Our starting design is a nanobody, modelled with all three of its binding loops resting on a largely helical face of an HPt domain-containing protein from Campylobacterota. Everything here, structures and outcomes alike, is computed, and no binding has been measured.

The target: MNNKIDLQTIADELDFDLEDVEMLVEVFLSEANKSLESLKKAVDANNLEDIFKYAHSIKGSASNLTLQEISNTAKKIEDNARKNSVFDYKTTFEILKQLIDNIKI

The starting nanobody: QVQLQESGGGLVQAGGSLRLSCAASGRTLRTYRVGWFRQAPGKEREFVAAIIGSNGKTNYADSVKGRFTISRDNAKNTVYLQMNSLKPEDTAVYYCAATLFLRNIDDAEYWGQGTQVTVSS

A model of the two together, with the target as the first chain:
């Protein structure tokens, strides 16, 4: 389900001009998609160190833009990789990817 | 490709003031975090102050609060560090650093060459 991102709400939260938020969301999408590619490879290889690394990156940048659902989903992946816990990384990765894919400017 | 050039360093007596500038080229600093770090001889580089280009919010290391002020001029693509009440302990090479707002300033990807500040007692 594609929802238009509410750039004005983000701008109000961060005290940024709308134009700057639009630019930052575009940068976020470019970098997050690169991190998602690396995260997928890490999940497929069960490489917990890399899973943590790339989830941490997505969590941080999403949190900075107040993209709470994306940040929370990435945090679940990050926390479980850090703990080496039994966790469905593949399903959670697909949820994270879908949330990011749903961002339309 | 952001290039940063510091200026304004020099020799000053304790209690004096200096203003450092960090001029950027290549890209606007509006969507960047820009900060100052310093490194004294034989010591680790340490954070001094940072500013967010877009909204102007600042943060400072405890050792400089009340004495140093970071500011920006987006039209000139320049960040300033006003240093008042200087102490010999402030003697260091001061570096300007920048990174996208989305990232942590400690992980900055763009750095200037540094400018020497020497505070004599």
């Amino acid at each position: 389900m594609n929802n238009k991102i509410d750039l004005q709400t983000i701008a109000d939260e961060l005290d940024f001009d709308l134009e700057d938020v639009e630019m930052l969301v575009e940068v976020f999408l470019s970098e997050a998609n690169k991190s998602l590619e690396s995260l997928k490879k890490a999940v497929d290889a069960n490489n917990l160190e890399d899973i943590f690394k790339y989830a941490h990156s997505i969590k941080g940048s999403a949190s900075n833009l107040t993209l709470q659902e994306i940040s929370n989903t990435a945090k679940k992946i990050e926390d479980n990789a850090r703990k080496n816990s039994v966790f469905d990384y593949k399903t959670t990765f697909e949820i994270l990817k879908q949330l990011i894919d749903n961002i339309k400017i | 490709q952001v290039q940063l050039q510091e200026s304004g360093g020099g020799l000053v007596q304790a209690g004096g003031s200096l203003r450092l500038s960090c001029a950027a080229s290549g890209r606007t600093l509006r969507t960047y975090r820009v900060g100052w770090f310093r490194q004294a001889p034989g010591k680790e580089r340490e954070f001094v102050a940072a500013i967010i280009g877009s909204n102007g919010k600042t943060n400072y290391a405890d050792s400089v609060k009340g004495r140093f002020t970071i500011s920006r001029d987006n039209a000139k693509n320049t960040v300033y560090l006003q240093m008042n009440s200087l102490k010999p302990e402030d003697t260091a090479v001061y570096y300007c650093a920048a990174t996208l707002f989305l990232r942590n300033i400690d992980d900055a990807e763009y750095w200037g060459q540094g400018t020497q500040v020497t505070v004599s007692s």

Numbering runs sequentially along each chain, with no antibody scheme. In CDR1, the binder's Arg30 forms salt bridges with the target's Asp17 and Asp20, while Thr31 rests on target Met23 and Leu24. In CDR2, Ile52, Ser54 and Asn55 gather around Phe16, in a target loop. In CDR3, Phe101 and Leu102 cover a mostly hydrophobic patch, and Arg103 pairs with the target's Glu31. Each step edits the best binder so far, which I'll call the template.

We begin with R30P, T31L and F101Y together, and the binder appears to bind far less tightly. The model cannot place it with confidence. Proline gives up the charge that paired with the target's aspartates, but two other contact residues change too, so we can't assign blame.

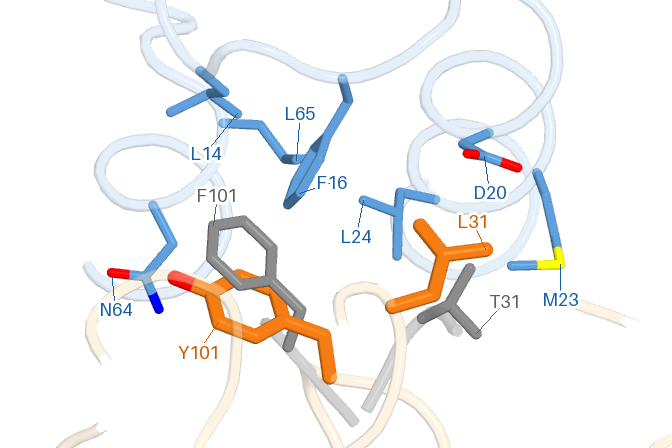
F101Y and T31L near target Phe16, Met23, Leu24 and Asn64, with old side chains gray, new ones orange and target residues blue. Only one of the repeated predictions is pictured each time, with dashes for its possible hydrogen bonds; a bond that most other predictions lack is treated as absent in the text.

For T31N, N55S and R103G, predicted binding is much weaker than the template's. No reliable pose emerges. The original residues touched target Met23 and Leu24, the Leu14 to Phe16 stretch, and Glu31, so all three loops are disturbed at once.

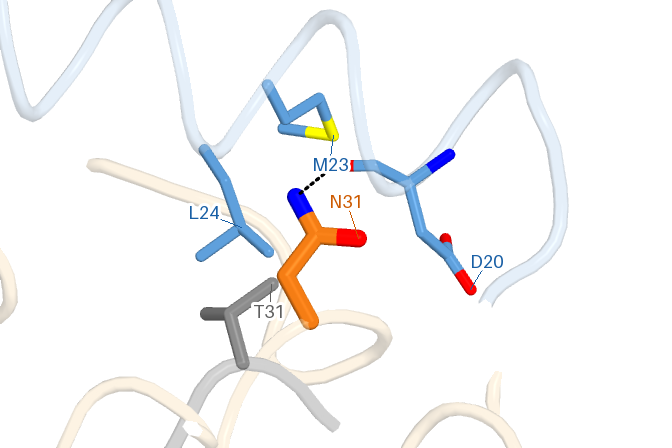
T31N beside target Asp20, Met23 and Leu24.

It would seem that F101N leaves predicted affinity far lower. Phe101 lay against the target's Leu14, Phe16, Leu24 and Asn64, and with asparagine the placement becomes uncertain. A small polar amide is probably a poor match for such greasy surroundings.

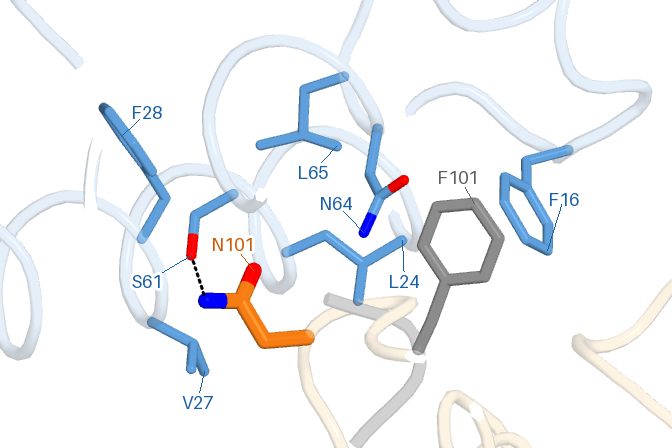
F101N among target Phe16, Leu24 and Asn64.

If I had to sum up the prediction for T31K, it'd be much worse. The binder finds no convincing position. Threonine sat on target Met23 and Leu24, where a long, charged lysine may be hard to accommodate.

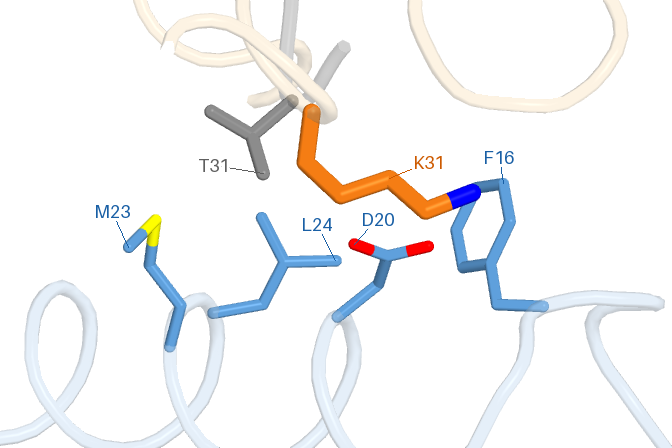
T31K near target Asp20, Met23 and Leu24.

With F101V, the binder is predicted to hold the target more tightly. Valine keeps the contacts with target Phe16 and Leu24 and lets go of Leu14 and Asn64. Touching less doesn't explain a gain, though a compact hydrophobic group may settle in more easily. Val101 joins the template.

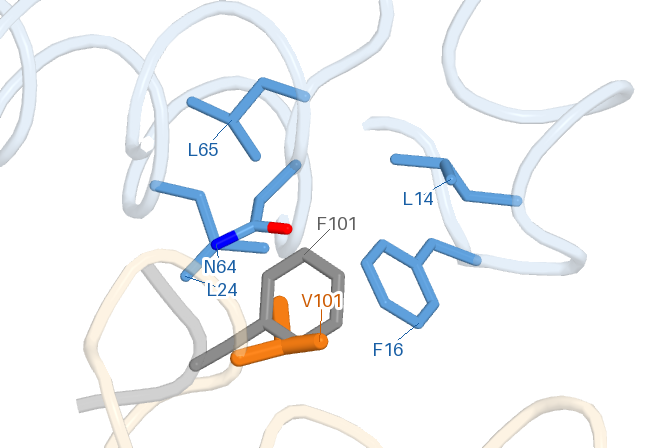
F101V with target Leu14, Phe16, Leu24 and Asn64.

Next is R103K, whose modelled binding falls far below the template's. Lysine keeps the salt bridge to target Glu31, but the binder's neighbouring Leu102 loses contact with target Phe28. Preserving a charge, it seems, need not preserve the packing next door.

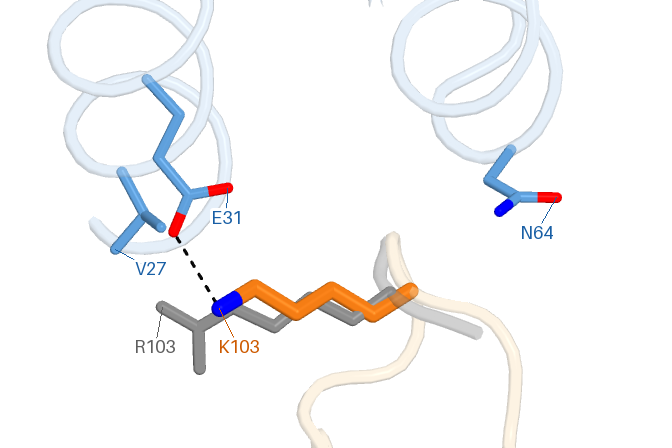
R103K with target Val27, Glu31 and Asn64.

R103H, it would seem, raises the predicted affinity. The salt bridge to target Glu31 becomes a hydrogen bond from the histidine ring. Taken with lysine, this suggests that shape and hydrogen-bond geometry matter more here than a full positive charge. We carry His103 forward alongside Val101.

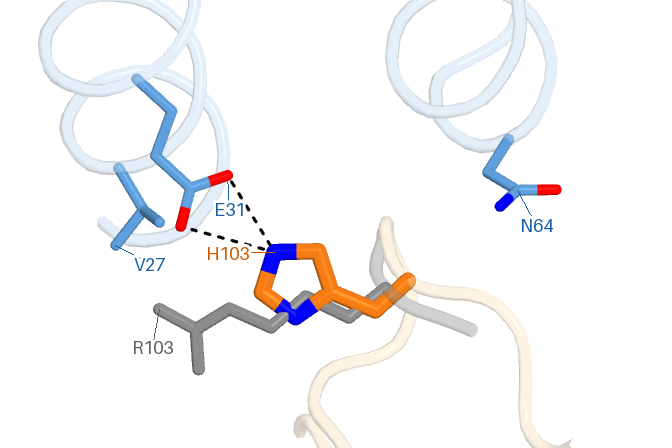
R103H with target Val27, Glu31 and Asn64.

Now take R30P, T31L and V101Y on this template, where the computed verdict is much worse. Before the edits, Arg30 paired with target Asp20, Thr31 touched Asp20, Met23 and Leu24, and Val101 touched Phe16. Afterwards there is no trustworthy pose to inspect.

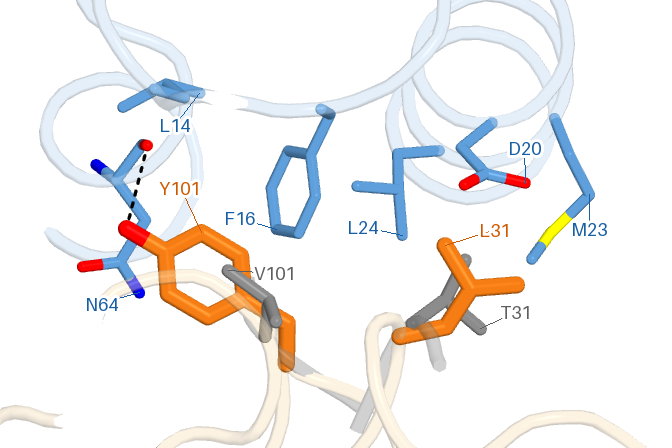
T31L and V101Y near target Phe16, Asp20, Met23 and Leu24.

With T31L alone, the binder is expected to bind less tightly. Leucine still reaches target Asp20 and Met23 but loses Leu24. A larger hydrophobic side chain doesn't automatically pack better, and in this setting it may simply sit awkwardly.

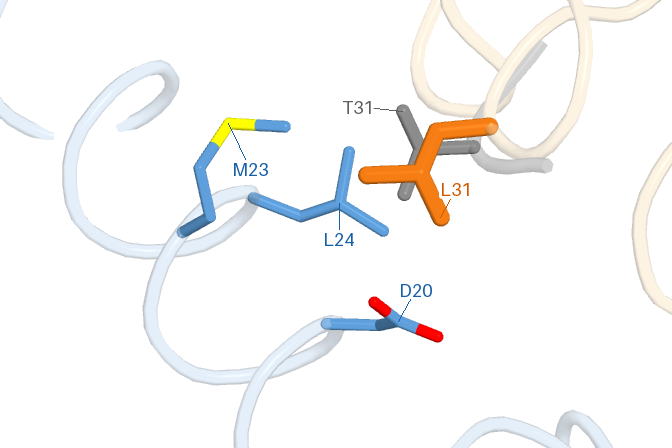
T31L against target Asp20, Met23 and Leu24.

For R30P alone, predicted binding is weaker than the template's. The salt bridge to target Asp20 goes, and proline only grazes Phe16. CDR2 changes too: Ile52 leaves target Phe16, and Asn55 loses both Asp15 and its hydrogen bond to the Leu14 backbone, which Ser54 picks up. Arg30 may therefore help seat the neighbouring loop as well.

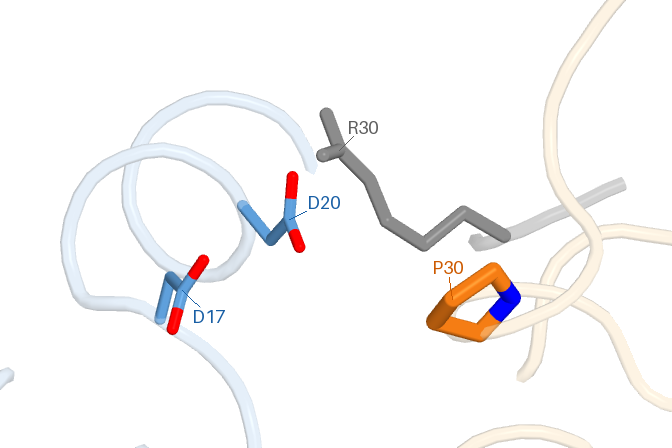
R30P near target Asp17 and Asp20.

H103G seems to leave the modelled affinity far lower. Glycine has no side chain to hydrogen-bond with target Glu31, and it makes a loop more flexible. Either could explain why the model no longer settles on a pose.

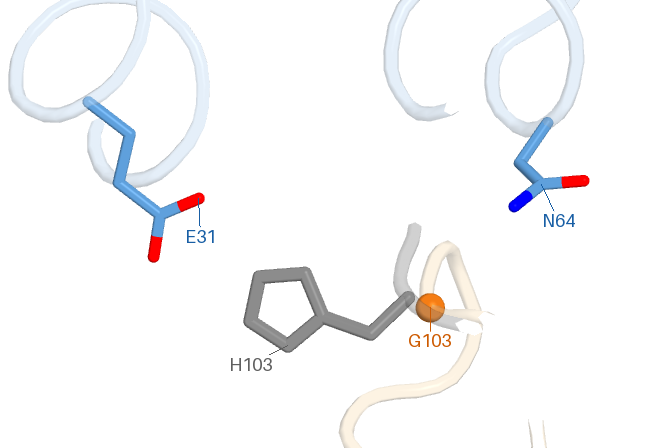
H103G laid onto the template's pose, near target Glu31 and Asn64.

My summary of the prediction for R30N, S54L and N55I is much worse. The placement is again unreliable. These edits remove the charge facing target Asp20 and put hydrophobic groups where small polar ones met the Leu14 to Phe16 stretch, but we can't separate their effects.

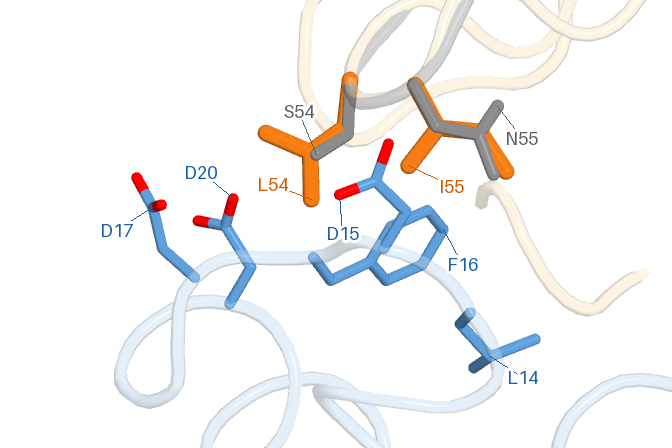
N55I and S54L laid onto the template's pose, beside target Leu14, Asp15, Phe16 and Asp20.

With S54Q, the binder appears in the model to bind about as tightly as before. Glutamine leans on target Phe16 just as serine did, so there seems to be room for a longer polar side chain. The template keeps its serine.

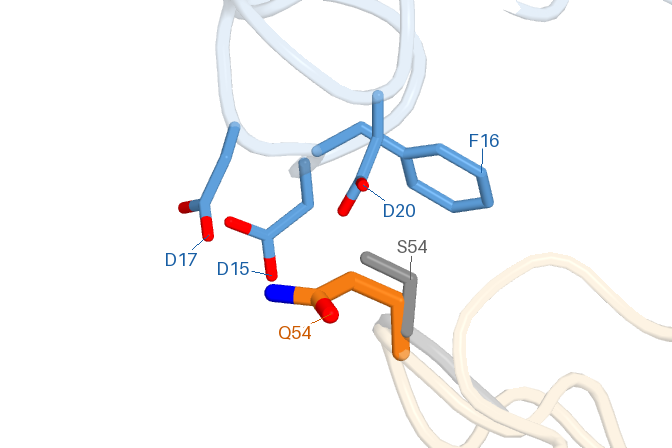
S54Q near target Asp15, Phe16 and Asp20.

For V101I, computed binding comes out below the template's. Isoleucine touches target Leu24 as well as Phe16, whereas valine in this template touches only Phe16. The added contact doesn't account for the decline, though the site may be sensitive to shape.

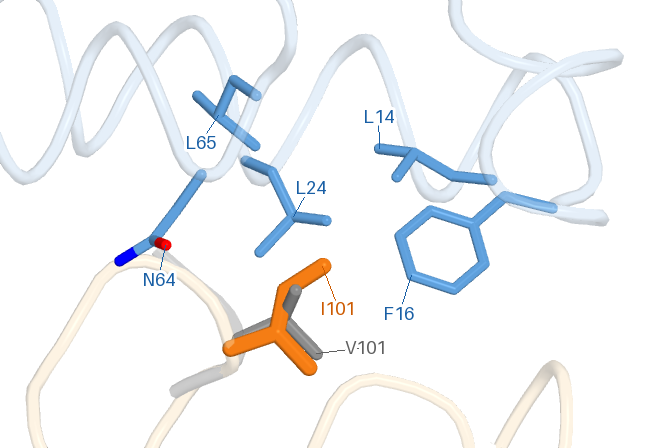
V101I with target Phe16, Leu24 and Asn64.

It would seem that V101N sends predicted affinity far lower. Valine's hydrophobic contact with target Phe16 gives way to an uncertain pose. Asparagine has now fared badly here in two backgrounds, which supports a need for nonpolar surface.

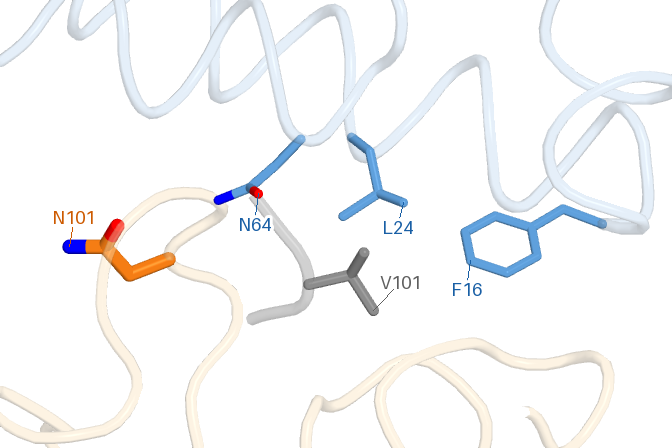
V101N laid onto the template's pose, near target Phe16, Leu24 and Asn64.

For R33Q, in CDR1, I'd sum up the prediction as much worse. Both arginine and glutamine only brush target Asn64, so the visible changes lie elsewhere. Ser54 leaves target Phe16, and Asn55 loses Asp15 and the Leu14 backbone. New hydrogen bonds, from Ser54 to target Asp15 and from the Val101 backbone to target Asn64, apparently don't compensate. Arg33 may help hold the loops in place.

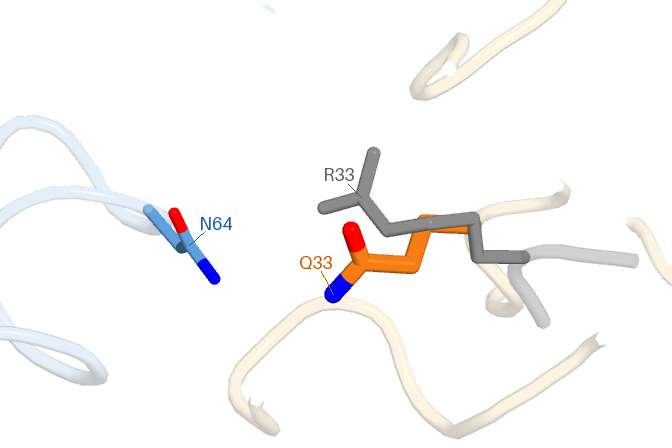
R33Q beside target Asn64.

With T31L, V101Y and N104D, the binder is predicted to bind more tightly. Leu31 keeps all of threonine's partners, target Asp20, Met23 and Leu24. Tyr101 spreads across target Phe16, Leu24 and Asn64 and hydrogen-bonds to the Asn64 backbone. Asp104 makes no lasting contact, where asparagine had skimmed Asn64. Meanwhile, Arg33 gains a hydrogen bond to target Asn64, and Ser54 one to Asp20.

All three edits enter the template, and none can take sole credit. Leu31 was unfavorable alone, and it fared far worse with Tyr101 when Pro30 and Asn104 were present, so context clearly shapes these predictions.

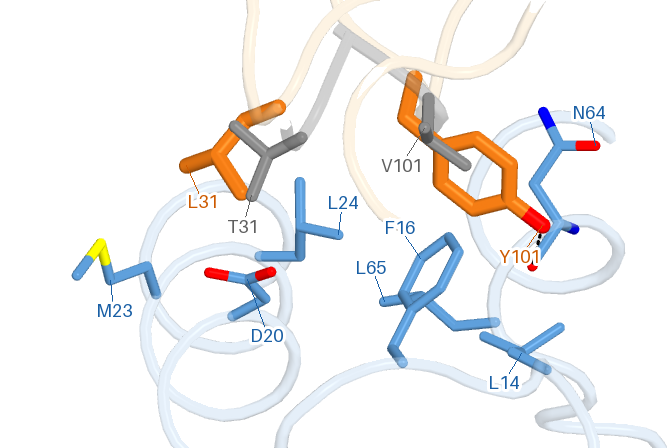
V101Y and T31L with target Phe16, Asp20, Met23, Leu24 and Asn64.

For L31N, S54R and K57T, expected binding is far weaker than the template's. Asn31 hydrogen-bonds to target Asp20 but loses Leu24. Arg54 trades serine's bond to Asp20 for one to the Asp15 backbone, and Thr57 loses lysine's faint touch on target Glu13 and Leu14. Although His103 now packs against target Glu31, Ile52 comes off Phe16, and Asn55 loses Asp15 and the Leu14 backbone. That loosening of CDR2 may matter, whichever edit causes it.

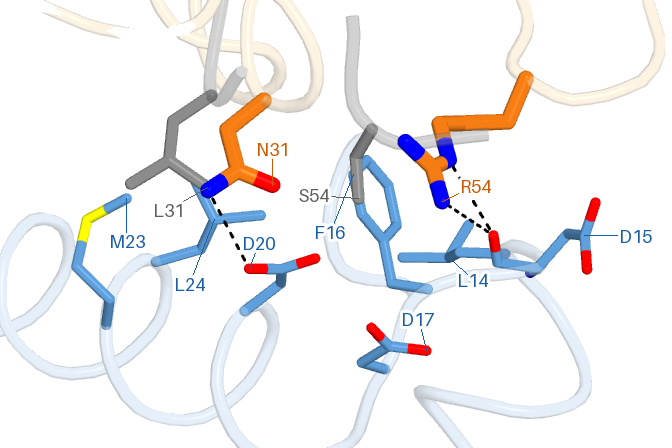
L31N and S54R near target Asp15, Phe16, Asp20 and Leu24.

The best design overall thus carries T31L, F101Y, R103H and N104D relative to the start. It is predicted to bind far better, with a confidently modelled interface.

Its sequence: QVQLQESGGGLVQAGGSLRLSCAASGRTLRLYRVGWFRQAPGKEREFVAAIIGSNGKTNYADSVKGRFTISRDNAKNTVYLQMNSLKPEDTAVYYCAATLYLHDIDDAEYWGQGTQVTVSS

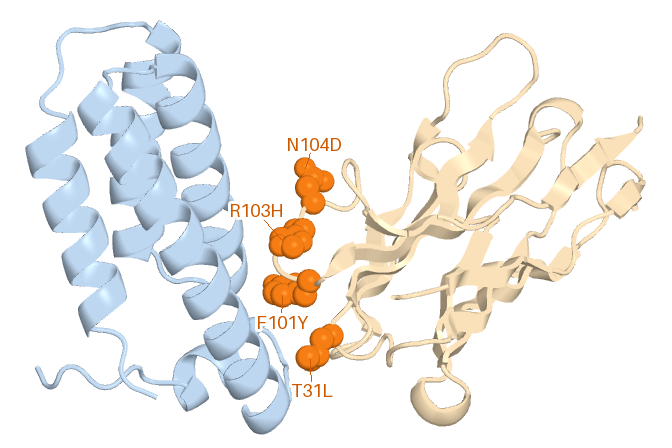
The whole final complex, with the target pale blue, the binder pale orange and side chains that differ from the start as orange spheres.

So what does this target want? The predictions favor a hydrophobic centre, with binder position 101 against target Phe16 and Leu24. Valine serves there, as does tyrosine in the final combination, while isoleucine trails valine and asparagine is best avoided. Beside it, Leu102, never varied, covers target Val27, Phe28, Ser61 and Leu65. Position 31 seems to suit an uncharged residue that reaches target Met23 and Leu24: threonine, or leucine in the final combination, but not lysine.

Around that centre, the predictions favor well-placed polar partners: Arg30 for target Asp20, Arg33 near target Asn64, and histidine at 103 for target Glu31, ahead of arginine and well ahead of lysine or glycine. In CDR2, position 54 accepts serine or glutamine. Ile52 should stay on target Phe16 and Asn55 on the Leu14 backbone, since variants that lost those contacts were predicted to bind more weakly even when they gained hydrogen bonds elsewhere.